The target is transcription factor Pcc1 from Pneumocystis: MSQSFIKFDHIIDISIPFPTEQLASQVAAVLSVDLELKKHLVYREIRVDGLYFSVVFQSNDLKVLRVSVDSFLDNIILIIRTVNECGDL

The starting binder is a nanobody, numbered sequentially along its chain: QVQLVESGGGLVQAGGSLRLSCAASGRTFRILQMGWFRQAPGKEREFVAVVFWSSGITDYAHSVKGRFTISRDNAKNTVYLQMNSLKPEDTAVYYCAVLGLSYGGKYEEYWGQGTQVTVSS

In silico complex, binder last:
Amino acid sequence: MSQSFIKFDHIIDISIPFPTEQLASQVAAVLSVDLELKKHLVYREIRVDGLYFSVVFQSNDLKVLRVSVDSFLDNIILIIRTVNECGDL
Amino acid sequence: QVQLVESGGGLVQAGGSLRLSCAASGRTFRILQMGWFRQAPGKEREFVAVVFWSSGITDYAHSVKGRFTISRDNAKNTVYLQMNSLKPEDTAVYYCAVLGLSYGGKYEEYWGQGTQVTVSS
Repeated sequence: MSQSFIKFDHIIDISIPFPTEQLASQVAAVLSVDLELKKHLVYREIRVDGLYFSVVFQSNDLKVLRVSVDSFLDNIILIIRTVNECGDL
Repeated sequence: QVQLVESGGGLVQAGGSLRLSCAASGRTFRILQMGWFRQAPGKEREFVAVVFWSSGITDYAHSVKGRFTISRDNAKNTVYLQMNSLKPEDTAVYYCAVLGLSYGGKYEEYWGQGTQVTVSS
């Protein structure tokens, strides 16, 4: 029976500056459609504030947390590379 | 420093409705969850409803599910509680609360002053 907010033992907060707010927002939109079906294992919150893309990961399971962060970083790198390779068009 | 400004409380007859709102403001504060809690005289404060800020996922106490609806406006850092089919047992001081993340990655909680909701027969 909860009488308070839901809190997690482990938190990772990542902030990434982008060259434009538009790019940060586009990347956030792509990554926000990913479904987090196991919310009690890993909870992810994405926010864009000016040029900064921010994501917070929360979990009680450090191994699952590390996997989620690694996957996220791989995905964001792929998106950025795709935009750079196609953006000159 | 987070400030919470609550409104919408009052006296209402059983079966009636009220809508509470709460705006959060402050510097260098990232909201993770916002919610409503309540405390009736002689009882411990209890959970009413919460919304996870980015995803919009909600949760409710069993006693209010189906009657109360929490919603939020991310642009205004505002959370709402629509209370329908009110019962005398809903009489309490309702507190808006925020769970946020401070610089350094630590949880911080901020609580409003509370607004009285009184449901008469």

Every structure and outcome here is computed, with binding judged from predicted interfaces rather than measured.

Is the F52M, Y107F mutant predicted to bind more tightly than the template, our best design so far? Result: No, far more weakly. In the template, binder F52 in CDR2 rests on target I6 and Y43, while Y107 in CDR3 lies against target K7, I11 and Q58 and hydrogen-bonds to Q58 and the F8 backbone. The mutant has no reliable pose. Losing the ring at 52 or the hydroxyl at 107 could be responsible.

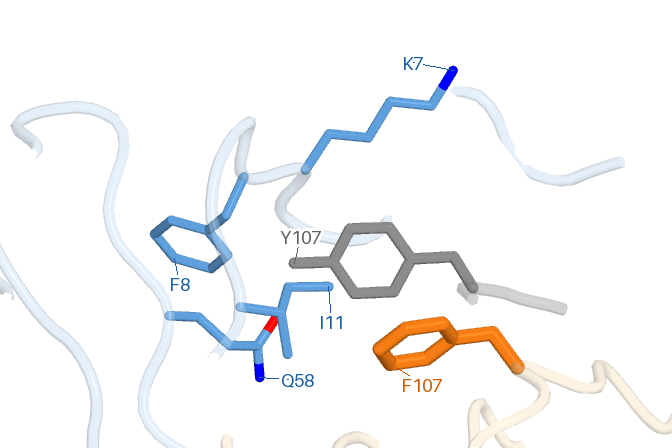
Binder Y107F by target K7, F8, I11 and Q58, with the old side chain gray, the new one orange and target residues blue. Throughout, dashed lines are the polar contacts of just the one model drawn; the text goes by what most predictions agree on, which may be fewer bonds.

Does predicted binding drop with A97P, L99I and E109A? Result: Yes, steeply. All three CDR3 residues originally surround target F5, and L99 and E109 also meet K7, the glutamate through a salt bridge. No dependable pose emerges. Alanine cannot supply that charge, and proline may distort the base of the loop.

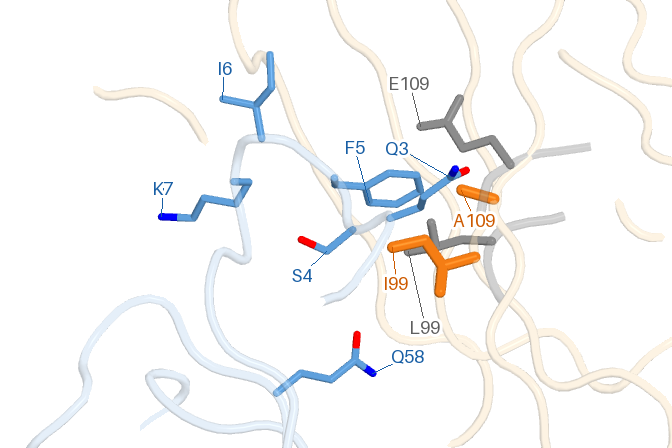
Binder L99I and E109A near target F5, I6 and K7.

Is predicted binding gained or reduced with Q33F, S55Q and L99V? Result: Greatly reduced. Binder Q33 in CDR1 covers target F5 and hydrogen-bonds to the I6 backbone, which a phenylalanine side chain cannot do. Valine shortens the reach of position 99, and S55 in CDR2 normally bonds through its backbone to target E45. With the pose uncertain, blame cannot be assigned.

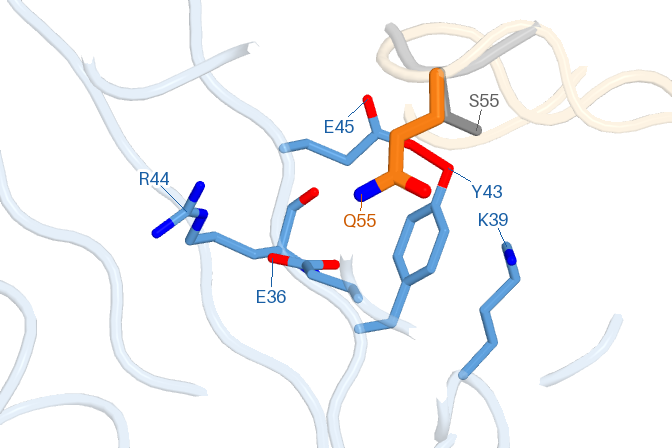
Binder S55Q, overlaid on the template's pose, near target Y43, R44 and E45.

Would you expect F29E, R30W and Q33Y in CDR1 to make a stronger or weaker binder? Result: Much weaker, by prediction. Binder F29 only grazes target R47, but R30 forms a salt bridge with target D13 and a hydrogen bond to the E45 backbone. The model cannot place this mutant with confidence. Removing a positive charge and adding a negative one near D13 may hurt, as may another ring at 33.

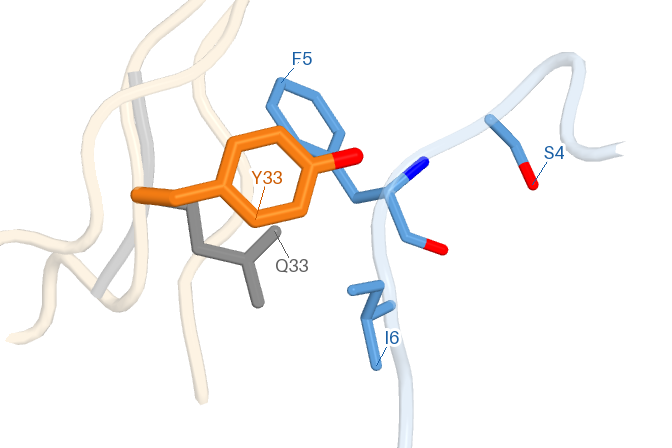
Binder Q33Y, overlaid on the template's pose, beside target S4, F5 and I6.

Is S54D with L99F a predicted gain, loss or neutral change? Result: Loss. Binder S54 in CDR2 hydrogen-bonds to target E45 and the I46 backbone. Aspartate gives up those bonds, gaining a salt bridge with target R47 but sitting close to E45, where repulsion may offset it. Binder F99 still meets F5 and K7, yet L101 loses target V56 and Y107 its bond to F8, suggesting a disturbed CDR3.

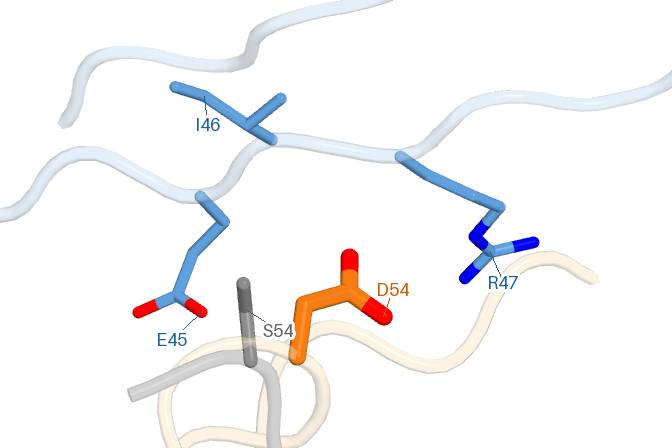
Binder S54D beside target E45, I46 and R47.

Does the model have the L32S, S54G mutant binding more tightly? Result: No, binding is essentially unchanged, and the template stays. Binder position 32 in CDR1 hardly reaches the target either way. Glycine 54 bonds through its backbone to target Y43 and E45, and binder S55 also picks up Y43, while R30 loses its salt bridge with D13. These shifts seem to balance, and the serine side chain at 54 looks dispensable.

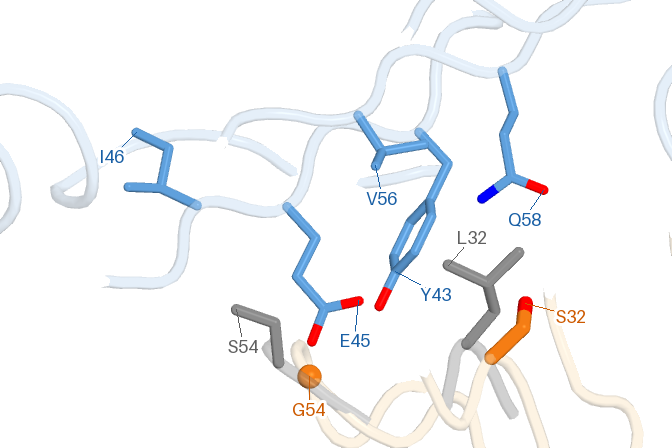
Binder S54G and L32S near target Y43, E45, I46, V56 and Q58.

With G105N and Y107N in CDR3, does computed binding fall? Result: Yes, it falls. Binder G105 merely brushes target I11, whereas Y107 both fills space and makes hydrogen bonds. The new pose is unreliable, but asparagine is probably too short to do the tyrosine's work.

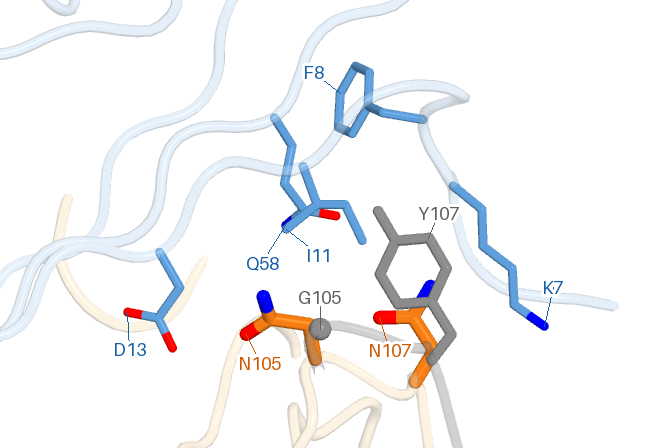
Binder Y107N and G105N near target K7, F8, I11, D13 and Q58.

Do L99D and Y107R raise or lower predicted binding? Result: They lower it sharply, leaving no trustworthy pose. Aspartate brings a charge to where leucine covered the ring of target F5, and arginine brings a positive charge toward target K7. Either could be costly.

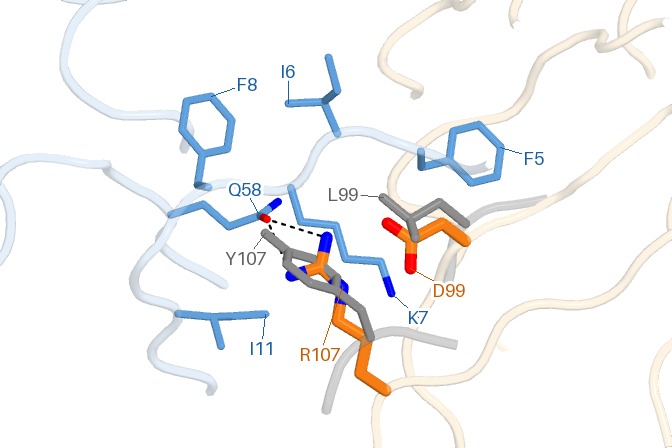
Binder Y107R and L99D near target F5, K7, F8, I11 and Q58.

Is the L99Y, Y107N mutant modelled as stronger or weaker? Result: Far weaker, again without a settled pose. The loss is larger than when Y107N accompanies G105N. That hints that tyrosine fits poorly in leucine's place against target F5 and K7, though position 105 also differs between the two mutants.

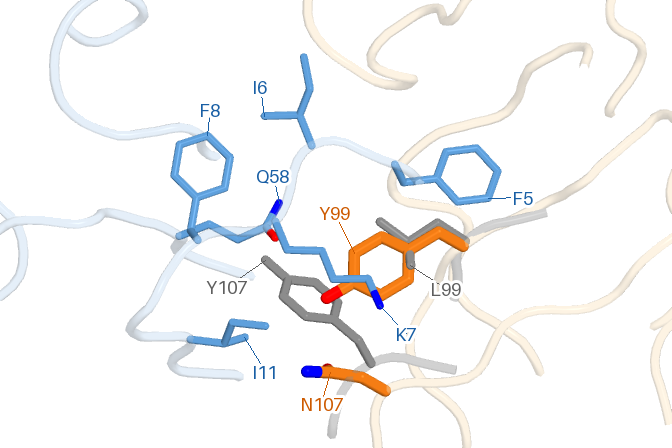
Binder L99Y and Y107N near target F5, K7, F8, I11 and Q58.

How would you label the prediction for R30W, L32H and S54N: gain, loss or neutral? Result: Neutral, so the template stands. The pose shifts, and binder W30 abandons the arginine's contacts and only skims target R47. In apparent compensation, H32 lies against target Y43 and hydrogen-bonds to E45 and Q58, N54 keeps a bond to E45, and binder F29 and I31 engage R47. R30W can evidently be tolerated in some company.

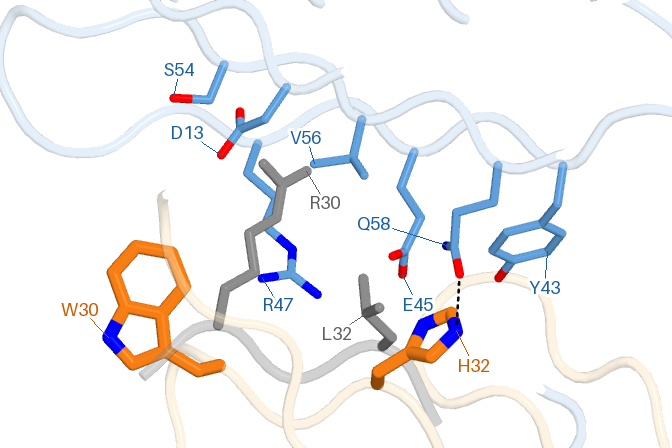
Binder R30W and L32H near target D13, Y43, E45, R47 and Q58.

Should Q33R with F52W bind more tightly than the template, according to the model? Result: Yes, and this mutant becomes the template. Binder R33 retains the contact with target F5 and the bond to the I6 backbone, and its longer side chain adds a hydrogen bond to Q58. The broader ring of W52 keeps target Y43 and trades I6 for F8 and E45. Framework residues R45, F47 and W111 also engage target Q3 and S4. Both changes look useful, but neither is tested alone.

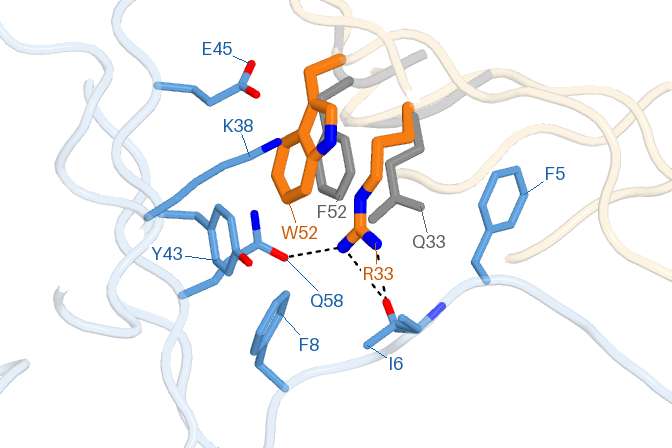
Binder F52W and Q33R among target F5, I6, F8, Y43, E45 and Q58.

Does predicted binding decline with S54T and L99Y? Result: Yes, severely, and no clear pose remains. Threonine adds a branch next to target E45, and tyrosine adds bulk next to F5. Since glycine and asparagine at binder 54 appear in neutral mutants, while L99Y has already accompanied a large loss, tyrosine is the likelier cause.

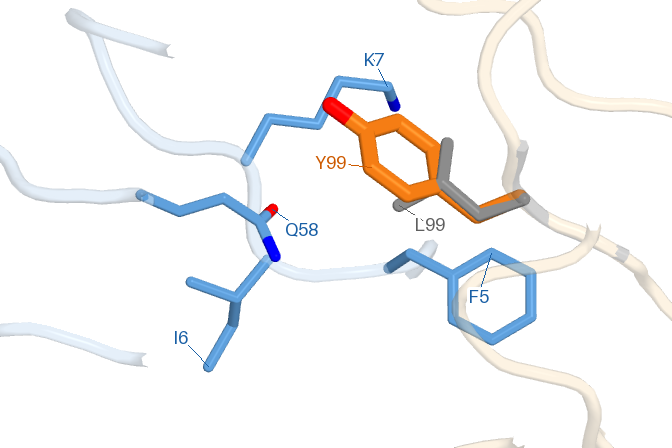
Binder L99Y, overlaid on the template's pose, near target F5, I6, K7 and Q58.

Is computed binding gained or reduced with G35E and W52Y? Result: Reduced. Binder G35, at the end of CDR1, scarcely meets target F5. Glutamate presses against it, and framework F37 loses its own contact with that ring, as though displaced. The smaller Y52 holds target Y43 but lets go of F8 and E45, and binder R33 loses its bond to Q58.

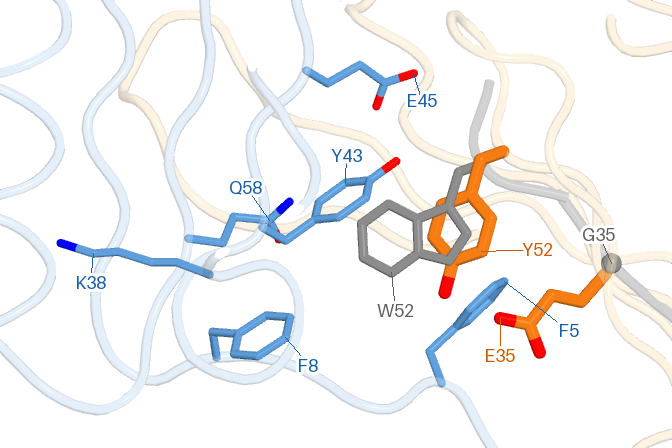
Binder W52Y and G35E near target F5, F8, Y43, E45 and Q58.

Would R33N and L101A give a stronger or weaker predicted binder? Result: Much weaker, with the pose in doubt. Both changes shorten a contacting side chain. Asparagine is unlikely to span target I6 and Q58 as arginine does, and alanine in CDR3 offers little cover for the hydrophobic I11 and V56 of the target.

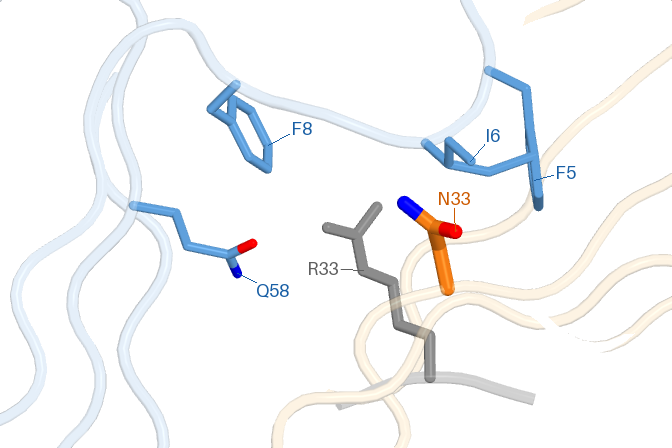
Binder R33N near target F5, I6, F8 and Q58.

Do G35Y and A97Y count as a predicted gain, loss or neither? Result: A large loss. Two very small binder residues bordering target F5 become bulky rings. There is no convincing pose to inspect, but they plausibly fill the space that F5 needs.

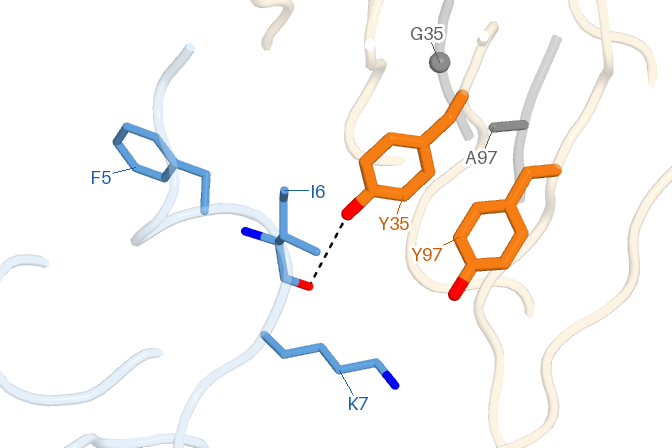
Binder G35Y and A97Y near target F5, I6 and K7.

Is tighter binding predicted for F29R, G100D and G105L? Result: Yes, and all three changes join the template. Binder position 29, which had no stable contact, now forms a salt bridge with target D13 as R30 gives up its own. L105 also rests against D13, where glycine only brushed I11. D100 in CDR3 makes no lasting contact, so its role is unexplained. Better coverage of D13 may account for the gain, although framework contacts with target S2 and Q3 also rearrange.

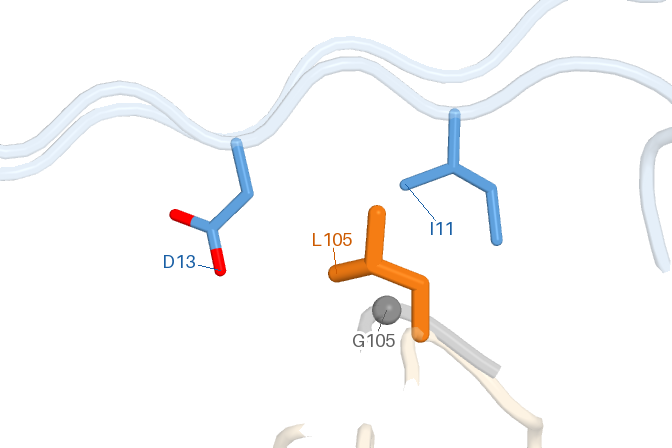
Binder G105L beside target I11 and D13.

Does modelled binding drop with A97W and E109T? Result: Yes, heavily, and the pose is unresolved. Tryptophan probably crowds target F5, which alanine comfortably borders, and threonine cannot keep the salt bridge with target K7.

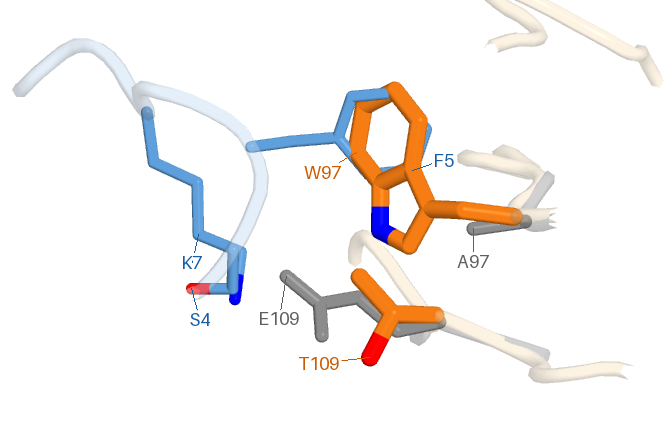
Binder E109T and A97W, overlaid on the template's pose, near target S4, F5 and K7.

Is predicted binding gained or reduced with L32F, A97Y and L99F? Result: Greatly reduced. In this template binder L32 touches target V56, while A97 and L99 flank F5. No credible pose is found. L99F still allowed one alongside S54D, so the extra rings at 97 and 32 may be what overfills the interface.

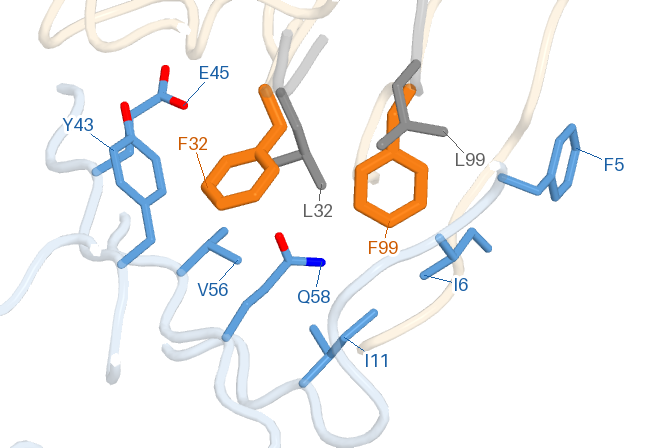
Binder L32F and L99F near target F5, I6, Y43, V56 and Q58.

The best design carries F29R, Q33R, F52W, G100D and G105L. It is predicted to bind far better than the start, with moderate confidence in its interface: QVQLVESGGGLVQAGGSLRLSCAASGRTRRILRMGWFRQAPGKEREFVAVVWWSSGITDYAHSVKGRFTISRDNAKNTVYLQMNSLKPEDTAVYYCAVLDLSYGLKYEEYWGQGTQVTVSS

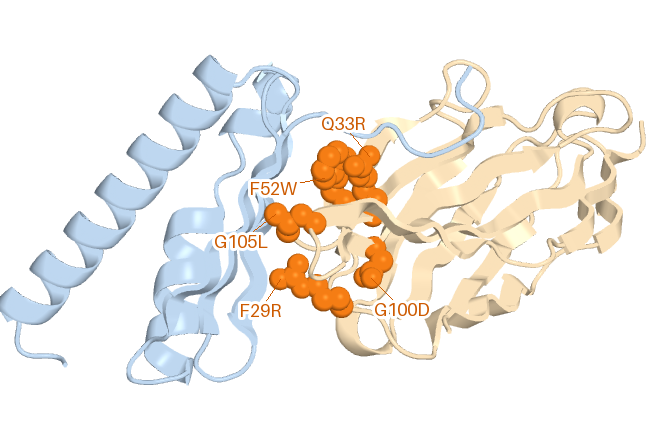
The final complex, with the target pale blue, the binder pale orange and side chains that differ from the start as orange spheres.

So what does Pcc1 want from a binder? The predictions favor a snug pocket for target F5, lined by binder R33, F37, V50, A97, L99 and E109, with glycine at 35 leaving room. Every mutant that alters 35, 97 or 99 fares worse, though always with other changes present. Around this pocket they favor a long hydrogen-bond donor at 33 for target I6 and Q58, an acid at 109 for K7, and tyrosine at 107 for K7, F8, I11 and Q58.

On the target's strands, the predictions favor tryptophan at binder 52 against Y43 and E45, leucine at 101 over I11 and V56, and arginine at 29 with leucine at 105 beside D13. Binder 54 and 55 hold target E45 largely through their backbones, and positions 30, 32 and 54 allow some variation. The changes to avoid are those that add bulk around target F5, put an acid next to E45, or shorten the side chains at binder 33, 101, 107 and 109.